The starting design is a 119-residue nanobody set against a largely helical surface of the universal stress protein in the QAH/OAS sulfhydrylase 3' region of Thermus aquaticus. All structures and binding outcomes here are computed, with no experiment behind them.

Target: MFKTILLAYDGSDHAKRAAAVAKAEAQAHGARLLVVHAYEPVPDYLGEPFFEEALKRRLERAEKVRAEAMALTGVPREDALLLQGRPAEAILQAAIGEKADLIVMGTRGLGAVGSLFLGSQSQKVVAEAPCPVLLVR

Starting nanobody: EVQLVESGGGLVKPGGSLRLSCAASGFTFRSATMFWFRQAPGKEREFVSAIYNNGDTHYADSVKGRFTISRDNAKNSLYLQMNSLRAEDTAVYYCVTEVGGEVGGDFYWGQGTLVTVSS

Modelled complex:
Amino acid sequence: MFKTILLAYDGSDHAKRAAAVAKAEAQAHGARLLVVHAYEPVPDYLGEPFFEEALKRRLERAEKVRAEAMALTGVPREDALLLQGRPAEAILQAAIGEKADLIVMGTRGLGAVGSLFLGSQSQKVVAEAPCPVLLVR
Amino acid sequence: EVQLVESGGGLVKPGGSLRLSCAASGFTFRSATMFWFRQAPGKEREFVSAIYNNGDTHYADSVKGRFTISRDNAKNSLYLQMNSLRAEDTAVYYCVTEVGGEVGGDFYWGQGTLVTVSS
């Protein structure tokens, strides 16, 4: 029986289907559902004002992605985490820190190519996860 | 495919001038902020100049008054006019932009063009 389910969400078509599955699994098990969206850091070589401007754009996008995930899953804002970092590392750290006993994610993220290709971030999460991973096509 | 192709580099004596060009394709050029960066041997990459889509410009203190950035949106081209060149301007110059900011954008760098300022 799952108690804490973590949904990794990036706004891709696969992630949207994963959100529906994660919601259904949380309801079925009476589990807490957490959503994680990771956004990549701005390169530090930019300097100001360009660093601040680029960061602002990334945060604005990240907030829209979080809002979409909240709408799809019904989780409250405090259970929809925005984390700065590479997606796989952020997902894994959040799973450990939140004591997730299931990770739900898409097989591919944004920019995926080919129908049989498992995304590089999904591969890393599966290889290193501290709990079961449910991949949604 | 995003492509940034720099040209115009070469060997020039101190006090001389060069004009760098960057041909851009694979993204909406007129909407992008365009950058010039440089990297001297053994040093970190360094900001040189930027031009916003509205034409507003920024310059590193070390090049103000000597370098002029410009763009031609009809030709998808970025330029850097470099005057009063000094030995410390010797570097590989790169055309840079962010593409896909709405989807989690990446910064793209051209291959660079070498500028050597030597007596």
């Amino acid at each position: 029986m799952f108690k804490t389910i973590l949904l990794a969400y990036d706004g891709s078509d696969h992630a949207k289907r994963a959100a529906a599955v994660a919601k259904a699994e949380a309801q079925a098990h009476g589990a807490r559902l957490l959503v994680v969206h990771a956004y990549e850091p701005v390169p530090d070589y930019l300097g100001e004002p360009f660093f601040e401007e680029a960061l602002k754009r990334r945060l604005e996008r990240a907030e829209k992605v979080r809002a979409e995930a909240m709408a799809l899953t019904g989780v409250p804002r405090e259970d929809a985490l925005l984390l700065q970092g590479r997606p796989a590392e952020a997902i894994l750290q959040a799973a450990i820190g939140e004591k997730a006993d299931l990770i739900v994610m898409g097989t591919r993220g944004l920019g995926a190519v080919g129908s049989l290709f498992l995304g590089s971030q999904s591969q890393k999460v599966v290889a290193e996860a501290p709990c079961p991973v449910l991949l949604v096509r | 495919e995003v492509q940034l192709v720099e040209s115009g580099g070469g060997l020039v004596k101190p006090g001389g001038s060069l004009r760098l060009s960057c041909a851009a394709s694979g993204f909406t050029f007129r909407s992008a902020t365009m950058f010039w960066f440089r990297q001297a041997p053994g040093k970190e990459r360094e900001f040189v100049s930027a031009i916003y889509n509205n034409g507003d410009t920024h310059y590193a203190d070390s090049v103000k008054g000597r370098f002029t950035i410009s763009r031609d949106n009809a030709k998808n081209s970025l330029y850097l006019q470099m005057n009063s060149l000094r030995a410390e301007d010797t570097a590989v110059y790169y055309c840079v932009t962010e593409v896909g900011g709405e989807v989690g954008g990446d910064f793209y760098w051209g291959q660079g063009t070498l500028v050597t300022v030597s007596s």

Numbering is sequential along each chain, and residues belong to the nanobody unless marked as the target's. F35, F47, A50, Y52 and H58 surround target F50, with Y52 also hydrogen-bonding to target E53. Framework residues F37, R45 and W109 lie against target Y45, while F37 and F107 cover target L46. In CDR3, E98 forms salt bridges with target R57 and R58, and E102 and G105 make backbone hydrogen bonds to target R61 and R58, respectively. This design is the first reference, the best so far, on which each mutant is built and against which it is judged.

Per the model, A50->I with G101->D and G104->E probably impairs recognition of the target. The mutant cannot be placed reliably. Isoleucine may crowd target F50 where alanine fits, or the loop may need its flexibility near target R61.

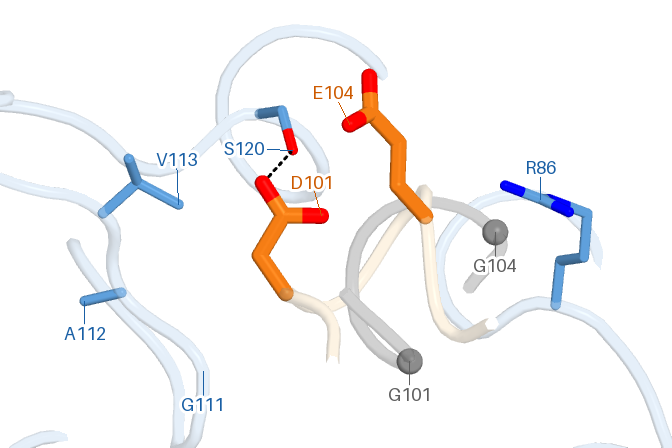
G101->D and G104->E near target R86, V113 and S120, with the old binder overlaid on the new pose, old side chains gray, new ones orange and target residues blue. In every panel, a dashed line is a polar contact in that particular model; only those that persist from model to model count as bonds in the text.

Seemingly, the F35->V, V103->D, F107->L mutant has lower predicted affinity than the reference. Its pose is uncertain, but smaller side chains replace the rings that meet target F50, P43 and L46, plausibly leaving that nonpolar surface less well covered.

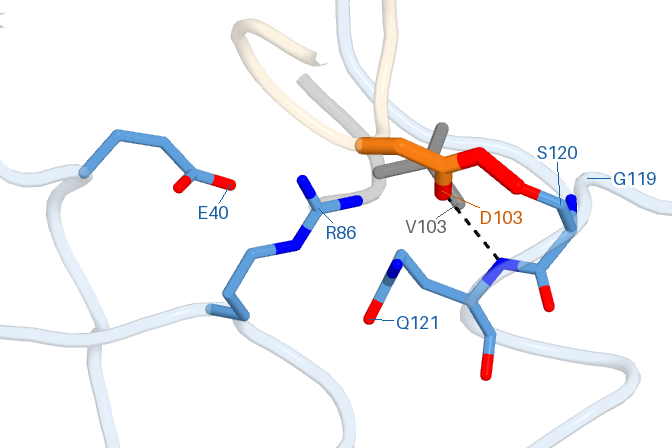
V103->D near target E40, R86 and Q121, with the old binder overlaid on the new pose.

The change combining Y52->F, E102->L and F107->Y is predicted to hurt binding. No dependable structure emerges. Phenylalanine lacks the hydroxyl that Y52 offers target E53, while Y107 may bring an unpartnered hydroxyl toward target P43 and L46.

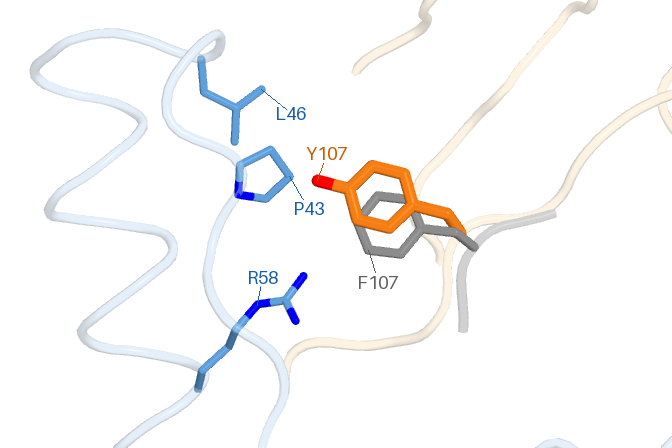
An overlay of F107->Y beside target P43, L46 and R58.

In the model, Y52->F with G101->W and E102->N probably weakens recognition. The hydroxyl facing target E53 is again removed, and a bulky indole replaces a glycine near target R61. Without a trustworthy pose, these effects cannot be told apart.

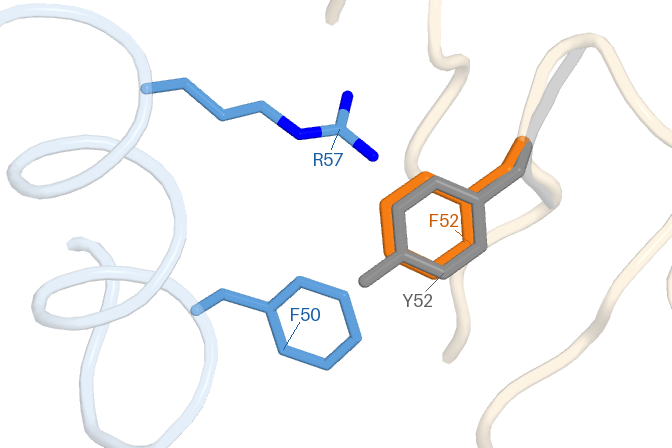
An overlay of Y52->F beside target F50 and R57.

The computed affinity of the E98->Y, E102->Y, G105->Q mutant appears lower than that of the reference. Its placement is unresolved, but tyrosine cannot reproduce the salt bridges from E98 to target R57 and R58, a likely cost on so basic a surface.

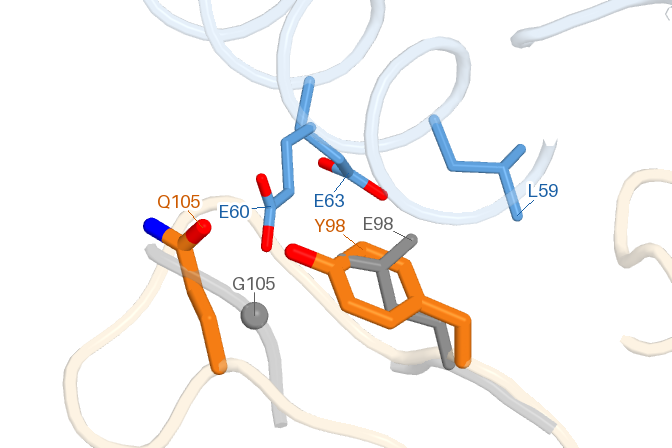
An overlay of E98->Y and G105->Q near target L59, E60 and E63.

Together, Y52->R, H58->Y and G104->S are predicted to be about neutral for binding. R52 stays against target F50 and turns the hydrogen bond with target E53 into a salt bridge, while Y58 covers target P49 and F50 as histidine does. S104 only grazes target E40. Elsewhere, gains such as T33 against target F50 may offset the lost hydrogen bonds from E102 to target R61 and from W109 to target Y45. The reference stays.

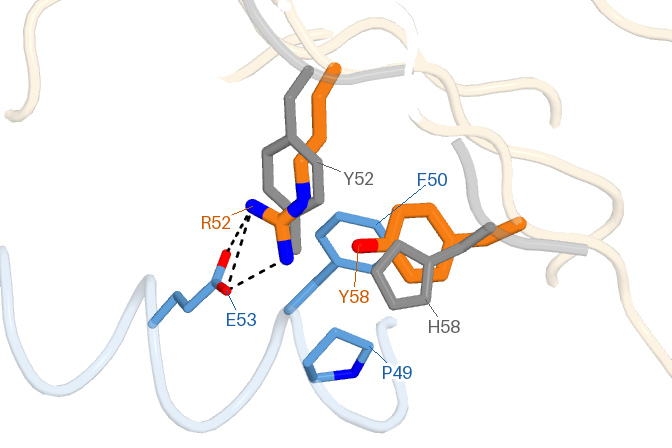
Y52->R and H58->Y beside target P49, F50 and E53.

According to the model, Y52->R with V103->Y and G105->S probably leaves recognition intact. The edited positions originally face target E53, L110 and R58, respectively, but the new pose is too uncertain to explain the tie. The edits are not kept.

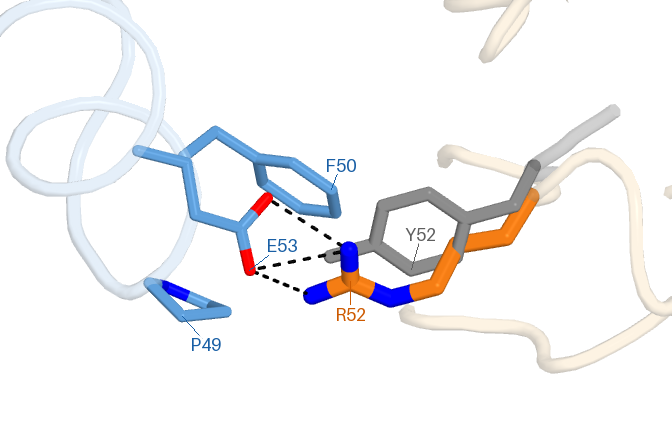
Y52->R with target P49, F50 and E53.

The G100->E, G104->S, G105->S mutant seems to exceed the reference in predicted affinity. Where G100 has no lasting contact, E100 forms a salt bridge with target R57. S104 has no steady partner, S105 gives up the backbone bond to target R58, and H58 slips off target P49. The added charge pair is the likeliest benefit, although it is not tested alone. This mutant becomes the reference.

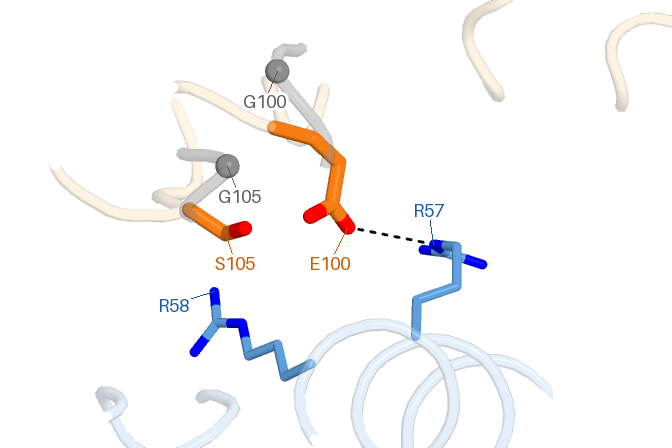
G100->E and G105->S beside target R57 and R58.

The V103->F, S104->Y, S105->D change is expected to hurt binding. V103 rests against target L110 in the reference, and adjacent aromatic rings may be hard to fit there, though the model offers no firm pose to confirm it.

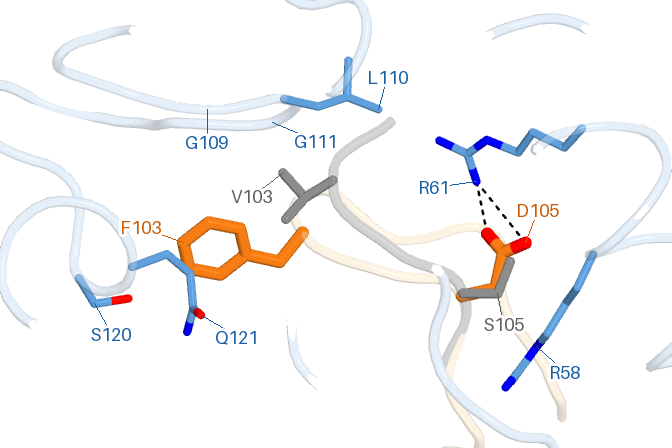
V103->F and S105->D near target R58, R61 and L110.

Per the model, F35->Y with S104->R and S105->E probably impairs recognition severely. The geometry is unreliable, but Y35 could bury a hydroxyl against target L46 and F50, and R104 adds positive charge to a loop facing arginines.

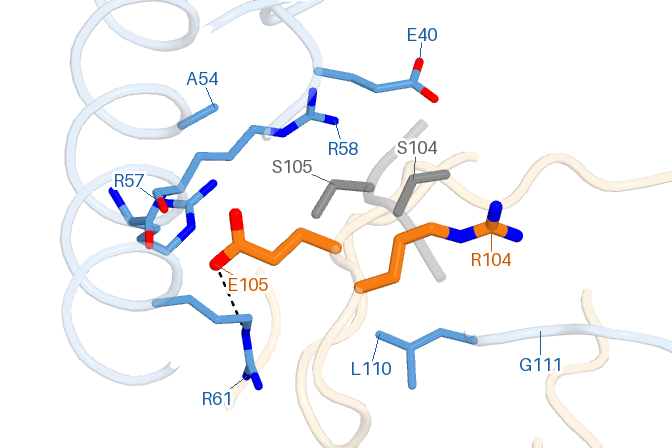
S104->R and S105->E near target E40, R57, R58 and R61.

Predicted affinity for the Y52->F, E102->Y, S105->W mutant appears far below that of the reference. With no credible pose, the lost hydroxyl for target E53 and the new bulk near target R61 and R58 remain only possible causes.

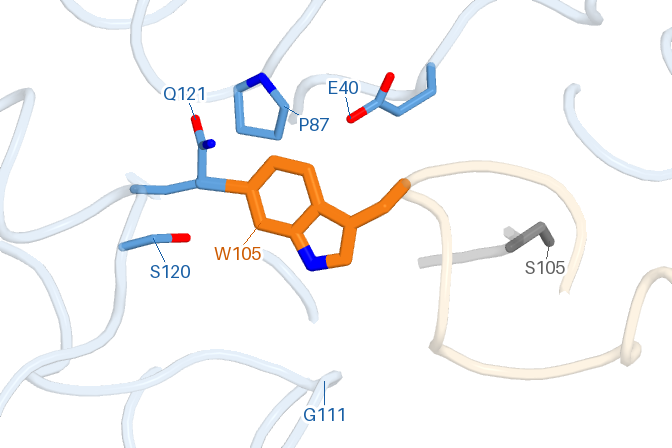
An overlay of S105->W near target E40, P87 and Q121.

Combining H58->Y, E100->D and S104->G hurts modelled binding. Aspartate keeps the charge but is a methylene shorter, so it may meet target R57 less comfortably. The mutant's own contacts cannot be read with confidence.

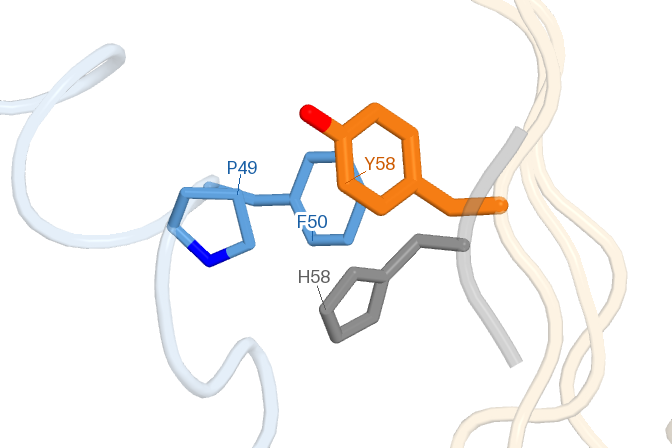
H58->Y beside target P49 and F50.

By the model's account, Y52->R with E102->P and V103->Y probably enhances recognition. Whereas V103 leans only on target L110, Y103 also lies against target G11, V65 and E68, and hydrogen-bonds to target K16 and E68. A long ring with a polar tip suits such a mixed site. R52 forms a salt bridge with target E53, T33 joins target F50, and P102 loses the backbone bond to target R61. The earlier tie also contains R52 and Y103, so their value may depend on the surrounding loop. This mutant becomes the reference.

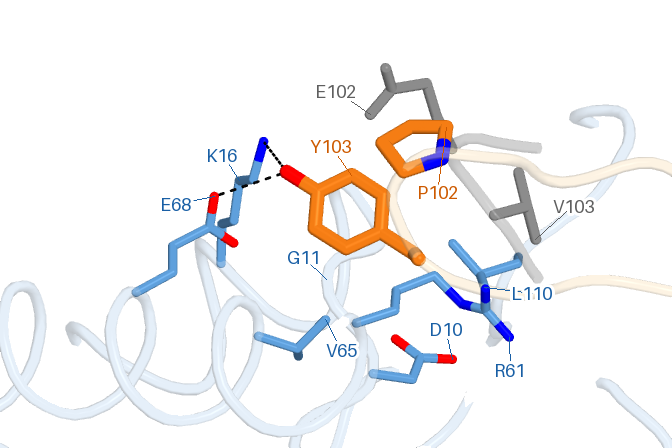
An overlay of V103->Y and E102->P among target G11, K16, R61, V65, E68 and L110.

Seemingly, the T33->I, F35->L, S105->Q mutant has much lower predicted affinity. In the reference, T33 and F35 both touch target F50, and S105 now hydrogen-bonds to target R58 and R61. The edits may disturb both regions, but no reliable structure shows how.

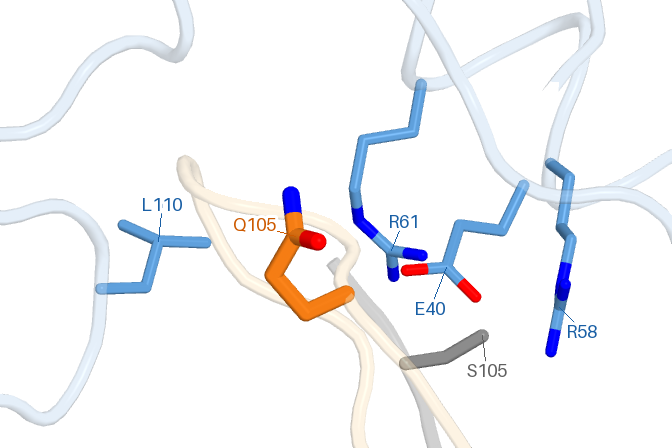
S105->Q near target E40, R58, R61 and L110.

The R52->Y, H58->Y, P102->E change is computed to be roughly neutral for binding. Y52 trades the salt bridge with target E53 for packing and a hydrogen bond, Y58 preserves the contacts with target P49 and F50, and E102 merely brushes target R61. T33 leaves target F50. These look like even exchanges, and the reference is unchanged.

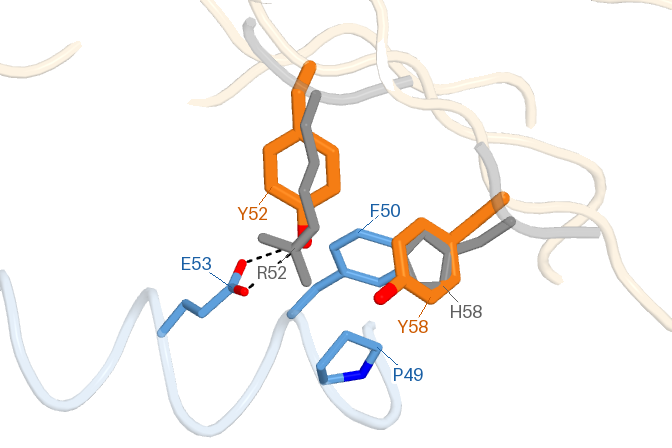
R52->Y and H58->Y beside target P49, F50 and E53.

In the model, H58->Y with E100->D and G101->S probably impairs recognition. D100 retains the salt bridges that E100 now makes with target R57 and R61, but its packing shifts from the former to the latter. Y58 keeps its neighbours, S101 and S104 gain backbone bonds to target R61, and R52 loses touch with target F50. The contacts do not clearly explain the decline.

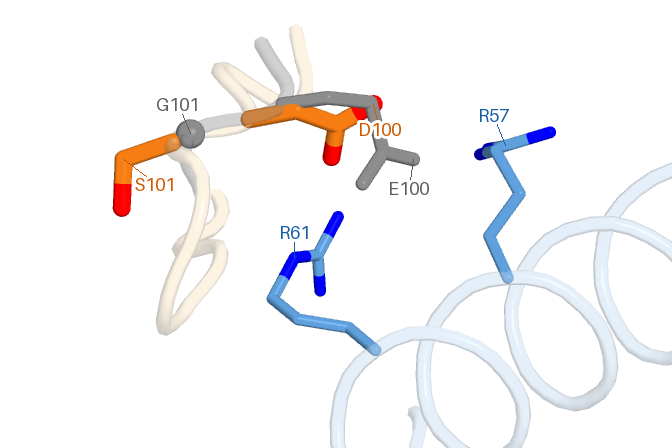
E100->D and G101->S beside target R57 and R61.

The E100->Y, Y103->I, S105->R mutant seems to fall far short of the reference in computed affinity. Its pose is undetermined. It removes a carboxylate paired with target R57 and R61, removes the tyrosine reaching target K16 and E68, and puts a positive charge near target R58, any of which could be costly.

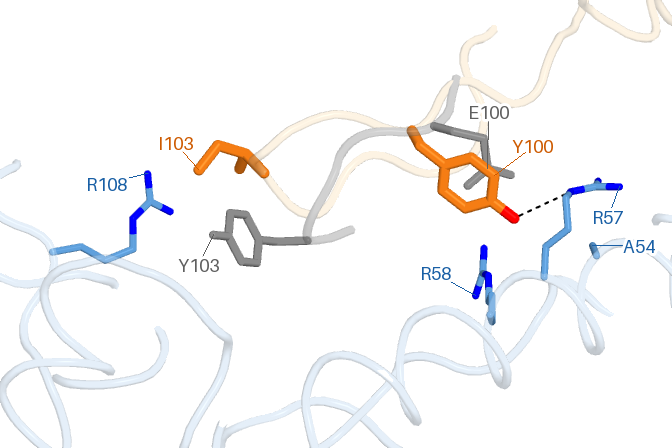
An overlay of E100->Y and Y103->I near target A54, R57, R58 and R108.

Together, R30->S, R52->Y and P102->E are predicted to help binding. Y52 lies against target F50 and E53, replacing the salt bridge with a hydrogen bond. E102 only skims target R61, but G101 gains a backbone bond to it, while T33 leaves target F50. Position 30 has no steady contact before or after. The similar mutant that ties has R30 and Y58, so shedding a positive charge or keeping H58 may matter, though the contacts do not settle it. This mutant becomes the reference.

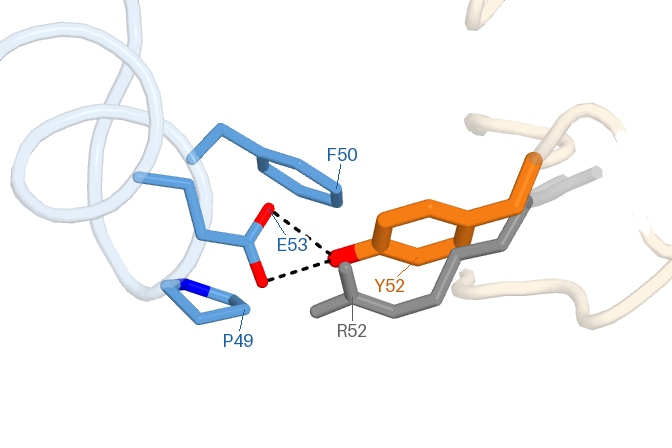
R52->Y beside target P49, F50 and E53.

Per the model, Y52->F with E102->Y and Y103->M probably damages recognition badly. No pose is convincing, but phenylalanine cannot keep the side-chain hydrogen bond to target E53, and methionine is unlikely to replace those to target K16 and E68.

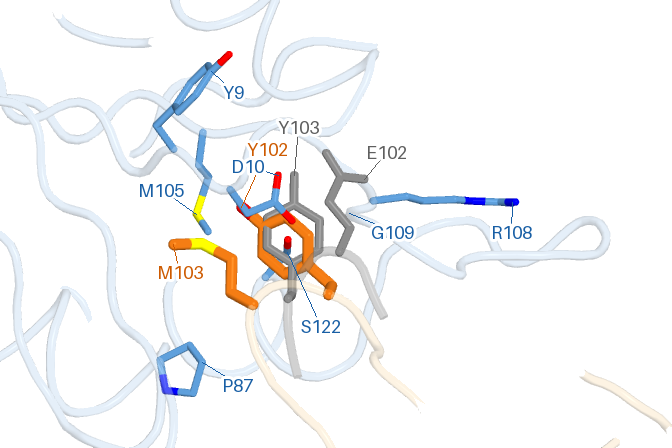
An overlay of E102->Y and Y103->M near target Y9, D10, P87 and R108.

The best design overall is the reference produced by R30->S, R52->Y and P102->E. It differs from the start by R30->S, G100->E, V103->Y, G104->S and G105->S. Its predicted binding is far better than the start's, and its interface is modelled with moderate confidence.

Final nanobody: EVQLVESGGGLVKPGGSLRLSCAASGFTFSSATMFWFRQAPGKEREFVSAIYNNGDTHYADSVKGRFTISRDNAKNSLYLQMNSLRAEDTAVYYCVTEVEGEYSSDFYWGQGTLVTVSS

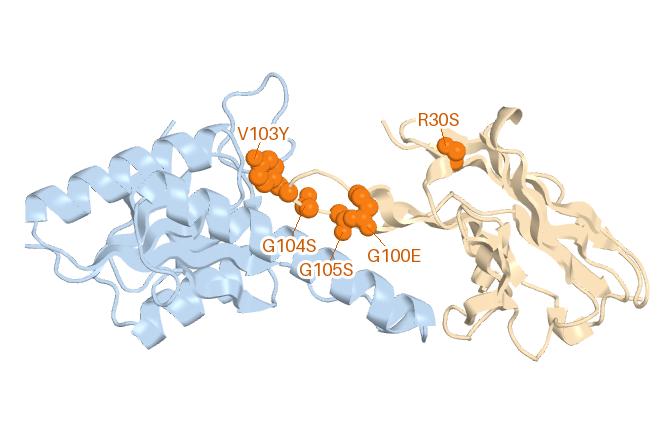
The whole final complex, with the target pale blue, the binder pale orange and side chains that differ from the start as orange spheres.

The predictions favor a binder that covers target Y45, L46 and F50 with a largely aromatic face, made of F35, F37, F47, F107 and W109, with a small A50 alongside. Position 52 does best with a side chain that both rests on target F50 and donates a hydrogen bond to target E53, as tyrosine and arginine can. At 58, tyrosine makes the same contacts as histidine but appears in no improved mutant.

In CDR3, the predictions favor glutamates at 98 and 100 opposite target R57, R58 and R61, supported by the backbone of G101 and a small polar S105. They also favor tyrosine at 103, which extends the interface to target G11, K16, V65 and E68.

The edits to avoid are those seen only in mutants predicted to bind worse: replacing F35, E98, G101 or F107, placing phenylalanine at 52, shortening or neutralizing E100, exchanging Y103 for an aliphatic side chain, and putting bulk or charge at 105. Because every mutant carries several edits, these preferences are inferred from combinations.